Designing a minibinder against a bacterial histidine kinase

A tryptophan stood at the heart of the site on this bacterial histidine kinase, its broad ring projecting from a helix that carried both nonpolar and charged side chains. All structures, and all verdicts on whether binding rose, fell or held, were computed rather than measured.

Target sequence: MGRILAVDDEPDMLTLIKMIVEGYSDHQVTTTNNPMEVAELLTKERFDLIITDLKMPGMDGMELLELVKKYENDSLVLMLTAFGSMASAEEAVAKGAFDYISKPFRKEQLLLAIDKAMRWREMALQIKELQGKLEKE

Starting binder: RDEIRRELRSAIRKARRLQREMMRELRRPHREGRSEYREANIRTSAFFRKLRRLIIKAIRLLRELRRA

The 68-residue binder began with two helices laid against the site. Its first helix ran past the target's Leu134, Ile127, Trp120 and Phe98, and its second returned along Lys116, Met123, Leu130 and Glu137. Each candidate was made from the best binder so far, called the working design, and compared with it.

1. When Arg9Gly, Gln19Lys, Arg27Lys and Leu62Lys were introduced, predicted binding weakened greatly. Lys19 kept the glutamine's neighbours, the target's Trp120, Ala124 and Ile127, but brought a charge to that nonpolar patch. Gly9 nearly lost the target's Leu134, Lys27 lacked the arginine's hydrogen bond to the backbone of target Val93, and Lys62 sat near the like charge of target Lys133. Any of these could have contributed, and none was kept.

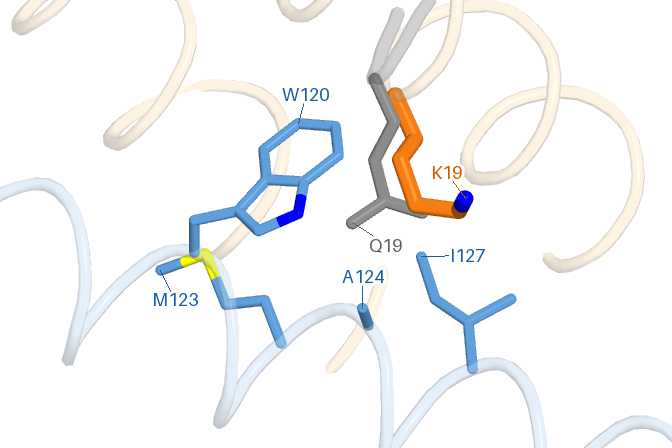
Gln19Lys beside the target's Trp120, Ala124 and Ile127, with the old side chain gray, the new one orange and target residues blue. Here and below, any dashes link polar atoms that lie close in one sampled model; the discussion ignores those that don't recur across predictions.

2. Arg9Lys, Gln19Asn, Arg38Met and Arg66Tyr yielded a looser binder in the prediction and were dropped. The shorter Asn19 hydrogen-bonded to the target's Trp120 but no longer reached Ala124. Tyr66 exchanged a salt bridge with target Glu137 for packing against it and a hydrogen bond to the backbone of target Lys133. Lys9 still met target Leu134, and position 38 stayed off the interface. The new hydrogen bonds apparently did not repay the losses.

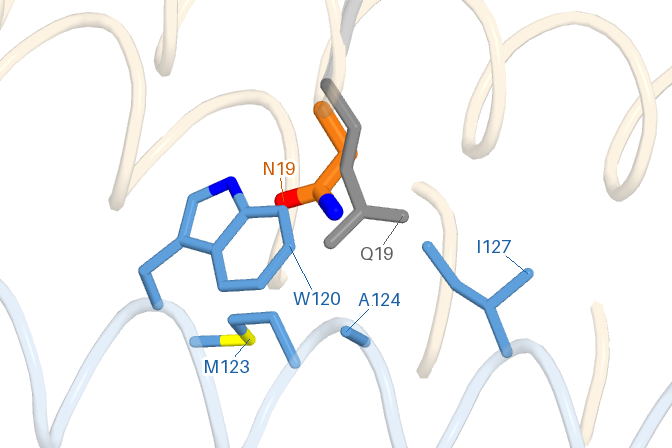
Gln19Asn with the target's Trp120, Ala124 and Ile127.

3. The Gln19Leu candidate was predicted to bind more tightly, and it became the working design. Leu19, in the first helix, lay against the target's Trp120, Ala124 and Ile127 as glutamine had, and added a backbone hydrogen bond with Trp120. Leucine is similar in size but has no amide to strip of water, which probably suited this nonpolar patch.

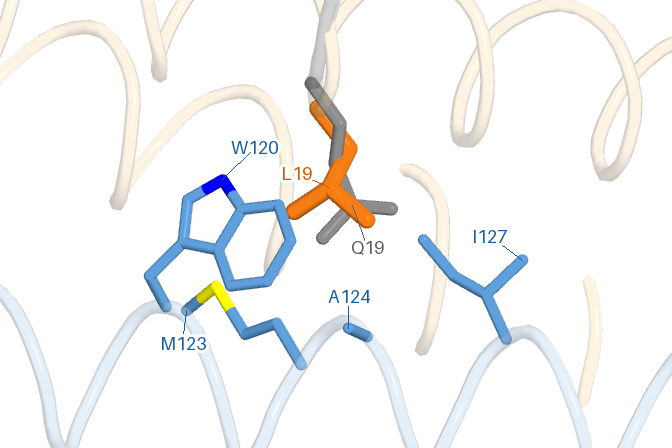
Gln19Leu among the target's Trp120, Ala124 and Ile127.

4. With His30Asn in place, computed binding stayed level. His30, late in the first helix, had rested on the target's Tyr100, whereas Asn30 only grazed target Lys116. Elsewhere, the binder's Arg16 regained a contact with target Gln131. The histidine's packing seemed dispensable, but with nothing gained, His30 stayed.

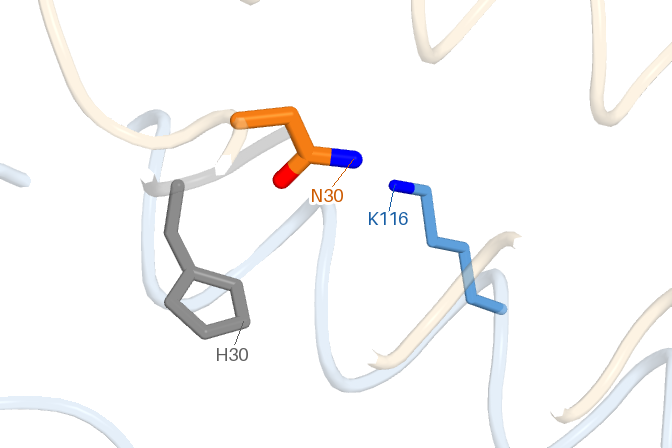
His30Asn near the target's Lys116, with the old binder laid onto the new pose.

5. When Leu51Ile was introduced, predicted binding improved, and the mutation was carried forward. Both side chains reached from the second helix to the target's Met123, so the contacts did not explain the gain. Isoleucine branches closer to the backbone and may simply have fitted the methionine better.

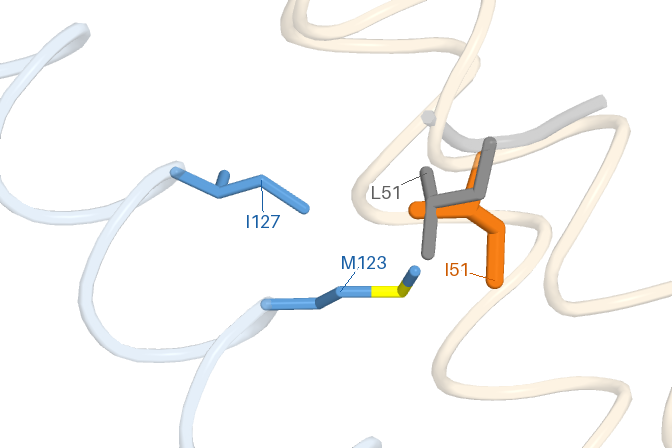
Leu51Ile with the target's Met123 and Ile127.

6. Arg5Asn, Arg9Gln and Ile55Thr gave a binder modelled as much looser, and were discarded. Ile55, in the second helix, had nestled against the target's Met123, Gln126 and Ile127, while the smaller, more polar threonine met only Leu130. Contacts at binder positions 5 and 9 changed little, though Arg16 lost a hydrogen bond to target Gln131. Lost nonpolar packing at position 55 was a plausible cause, but it was not tested alone.

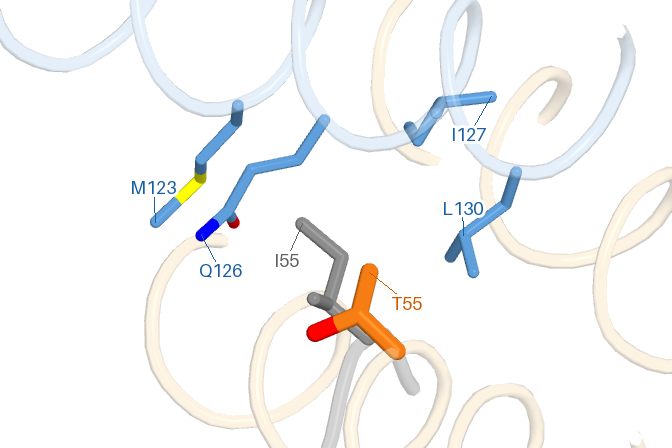
Ile55Thr with the target's Met123, Gln126, Ile127 and Leu130.

7. The Met22Leu candidate was predicted to be on par with the working design, which therefore stood. Methionine and leucine both leaned from the first helix onto the target's Trp120, suggesting that either medium-sized nonpolar side chain could cover that part of the tryptophan.

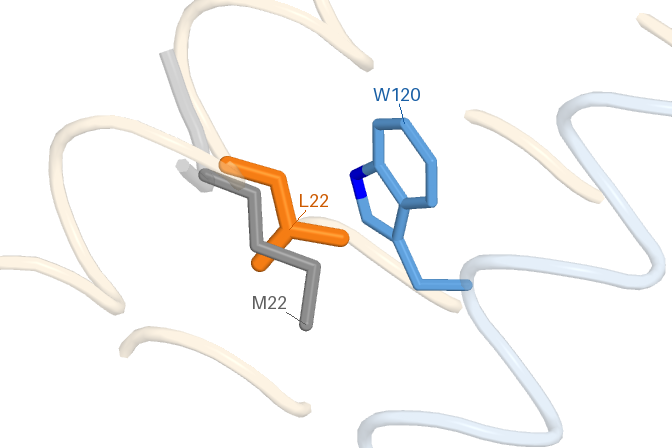
Met22Leu beside the target's Trp120.

8. With Leu19Ala in place, predicted binding fell, so Leu19 remained. Alanine still touched the target's Trp120 but lost Ala124, Ile127 and the backbone hydrogen bond. The binder's His30 also lost a hydrogen bond to target Asp99. Being nonpolar was apparently not enough at position 19, where the side chain also needed the bulk to span the patch.

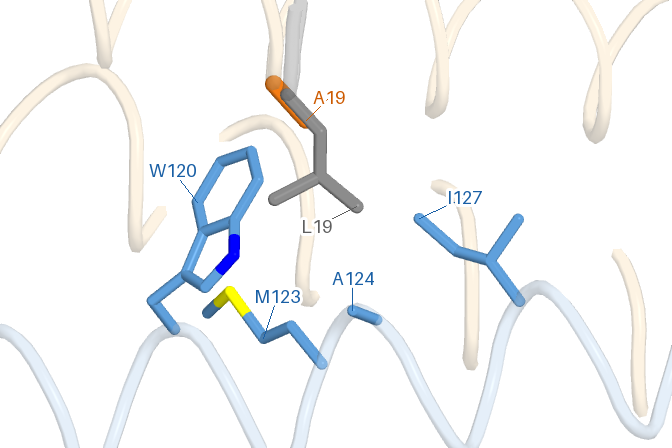
Leu19Ala with the target's Trp120, Ala124 and Ile127.

9. When Ala15Arg, Arg16Tyr and Ile55Ala were introduced, predicted binding weakened sharply, and the set was rejected. The binder could not be placed reliably, so its new contacts were unknown. Previously Ala15 and Ile55 had met the target's Ile127 from different helices, and Arg16 had hydrogen-bonded to target Gln131. Crowding by arginine, a hollow left by alanine or loss of that bond might each have done harm.

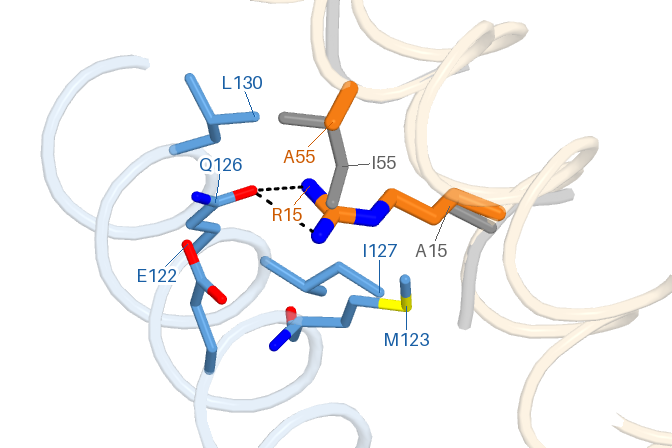
Ala15Arg and Ile55Ala with the target's Met123, Gln126, Ile127 and Leu130.

10. Tyr37Trp yielded a binder computed to be equivalent to the working design, and was not adopted. Tyr37, early in the second helix, had only brushed the target's Gln109 and Leu112. The larger tryptophan settled against Leu112, but extra contact at this edge of the site seemed to be worth little.

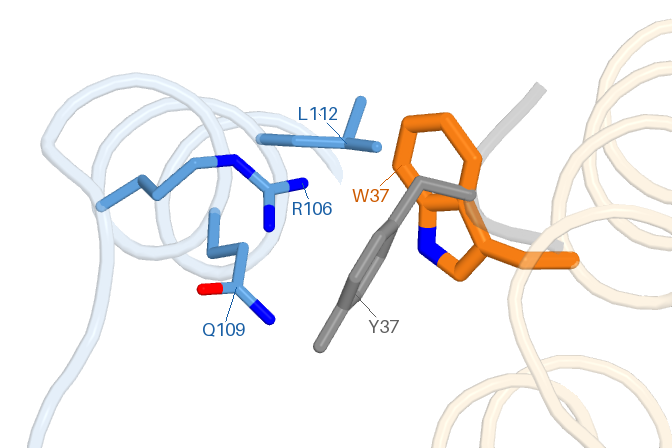
Tyr37Trp near the target's Arg106, Gln109 and Leu112.

11. The candidate with Arg5Asp, Glu32Leu, Arg34Asp and Ile51Glu was predicted to be far looser and was set aside. Ile51 had pressed on the target's Met123, whereas Glu51 scarcely reached Met123 or Trp120. Binder positions 5 and 32 lost faint contacts, and position 34 still had no steady partner. The whole binder shifted, parting its Ile12 from target Leu134 and breaking its Arg16 bond to target Gln131. The cost of burying a carboxylate at position 51 offered a likely, though unisolated, explanation.

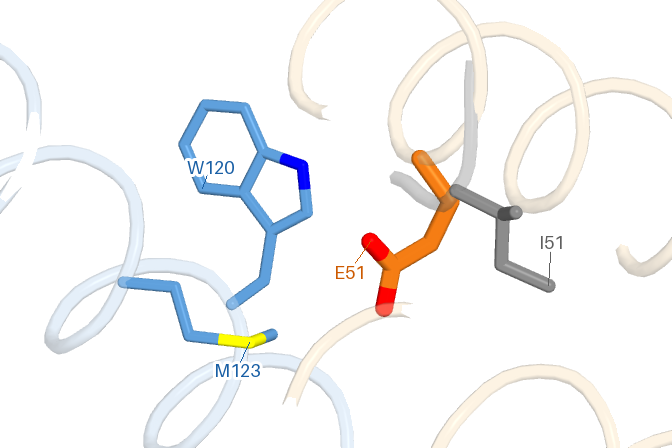
Ile51Glu by the target's Trp120 and Met123, with the old binder laid onto the new pose.

12. With Tyr37Ser in place, modelled binding held steady, and Tyr37 was retained. Serine gave up the tyrosine's light touch on the target's Gln109 and Leu112. The binder's Arg27 gained a hydrogen bond to the backbone of target Ala97, while its Phe48 left target Lys116. Since neither enlarging nor shrinking residue 37 mattered, it probably contributed little.

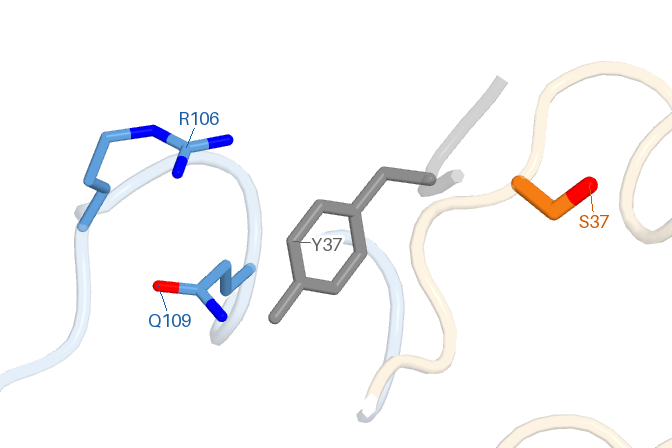
Tyr37Ser near the target's Arg106 and Gln109.

13. When Met22Leu, Ser45Glu and Phe47Leu were introduced, predicted binding improved, and all three entered the working design. Ser45 had lacked a steady partner, but Glu45 formed a salt bridge from the second helix to the target's Arg119. Leu22 stayed on target Trp120, and position 47 remained off the interface. The binder's Arg27 gained hydrogen bonds to the target backbone at Ala97 and Phe98, and its Thr44 traded packing on target Lys116 for a hydrogen bond, although its His30 left target Asp99 and Tyr100. Because Met22Leu alone had been neutral, the salt bridge was an attractive explanation, but Phe47Leu could not be excluded.

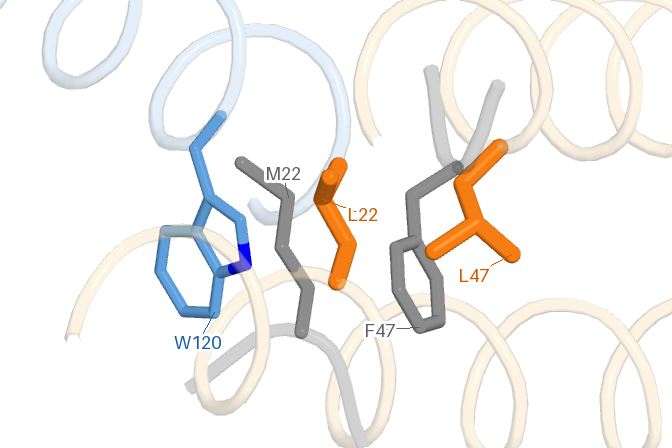
Met22Leu and Phe47Leu with the target's Trp120.

14. Arg9Leu, Phe48Leu and Arg52Leu produced a binder expected to be much looser, and none was kept. From the second helix, Phe48 had spanned the target's Lys116, Arg119 and Met123, but leucine reached only Met123. The binder's Asn41 and Thr44 also lost hydrogen bonds to target Lys116. Leu9 preserved contact with target Leu134, and Leu52 lost a marginal touch on target Met123. An aromatic ring can lie along the carbon stems of lysine and arginine, so its removal may have been the main cost.

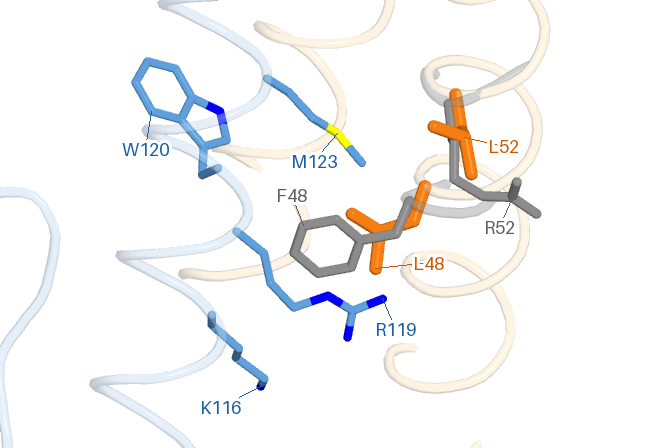
Phe48Leu and Arg52Leu with the target's Lys116, Arg119, Trp120 and Met123.

15. The Arg5Lys candidate was computed to bind about as well as the working design, so Arg5 stayed. Near the start of the first helix, lysine preserved both the packing on the target's Glu137 and the hydrogen bond to its backbone, and it also met target Leu134. One long, positive side chain apparently stood in for the other.

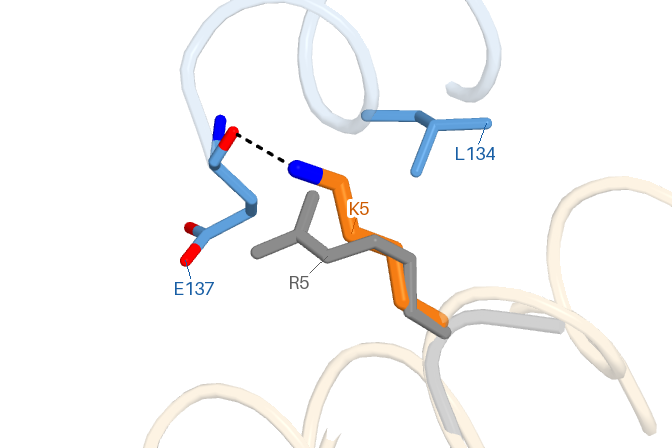
Arg5Lys beside the target's Leu134 and Glu137.

16. With Leu26Ile, Pro29Leu, Ile59Gln and Arg66Glu in place, predicted binding rose, and all four were kept. Ile26 retained the target's Phe98, Lys116 and Trp120, and Gln59 retained target Leu130. Leu29 reached target Lys116, where proline had made no steady contact. Nearby, the binder's His30 gained a hydrogen bond to target Asp99 and contact with Ala113, and its Arg31 formed a salt bridge with target Glu90. Removing proline may have regularized the end of the first helix, though no mutation was isolated. Glu66 replaced a salt bridge to target Glu137 with a like-charge pairing, so the set may have won despite it.

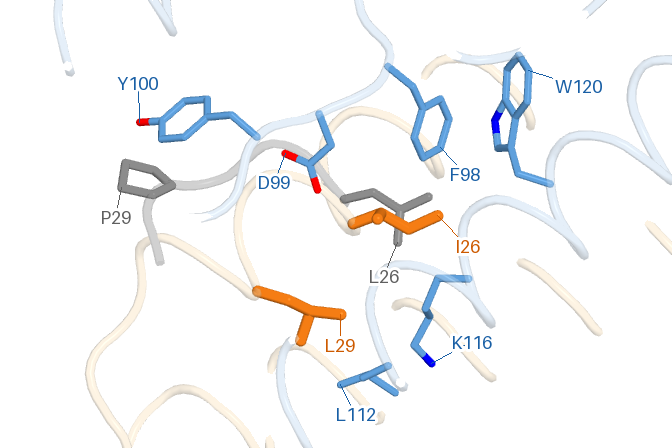
Leu26Ile and Pro29Leu with the target's Phe98, Asp99, Lys116 and Trp120.

Candidate 16 was the best design overall, with a confidently modelled interface and far better predicted binding than the start. It carried Gln19Leu, Met22Leu, Leu26Ile, Pro29Leu, Ser45Glu, Phe47Leu, Leu51Ile, Ile59Gln and Arg66Glu.

Final binder: RDEIRRELRSAIRKARRLLRELMREIRRLHREGRSEYREANIRTEALFRKIRRLIIKAQRLLRELERA

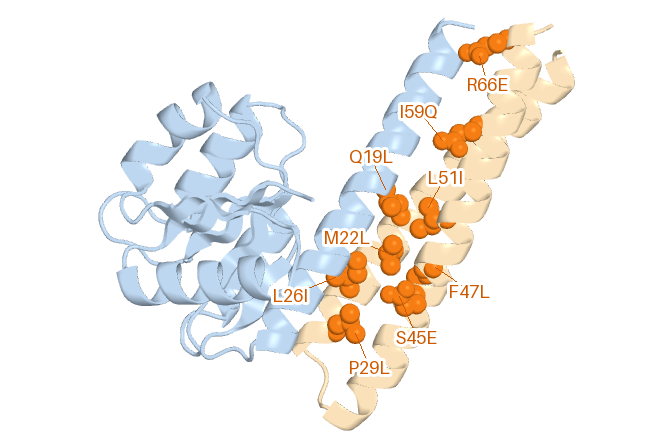
The final complex, with the target pale blue, the binder pale orange and side chains that differ from the start as orange spheres.

The predictions favored a well-fitted nonpolar face against the target's Trp120, Met123, Ala124 and Ile127. The clearest evidence, from single mutations, supported leucine at binder position 19 and isoleucine at 51, while position 22 accepted methionine or leucine. Grouped mutations suggested, less firmly, keeping a small residue at 15, an aromatic ring at 48 and isoleucine at 55.

Around that core, the favored binders offered glutamate at 45 to the target's Lys116 and Arg119, arginine at 27 to the target backbone, and leucine rather than proline at 29. Binder position 37 tolerated large and small side chains, and position 5 took arginine or lysine. The changes to avoid were those that accompanied the predicted losses: a charge at 19 or 51, bulk at 15, and smaller side chains at 19, 48 or 55.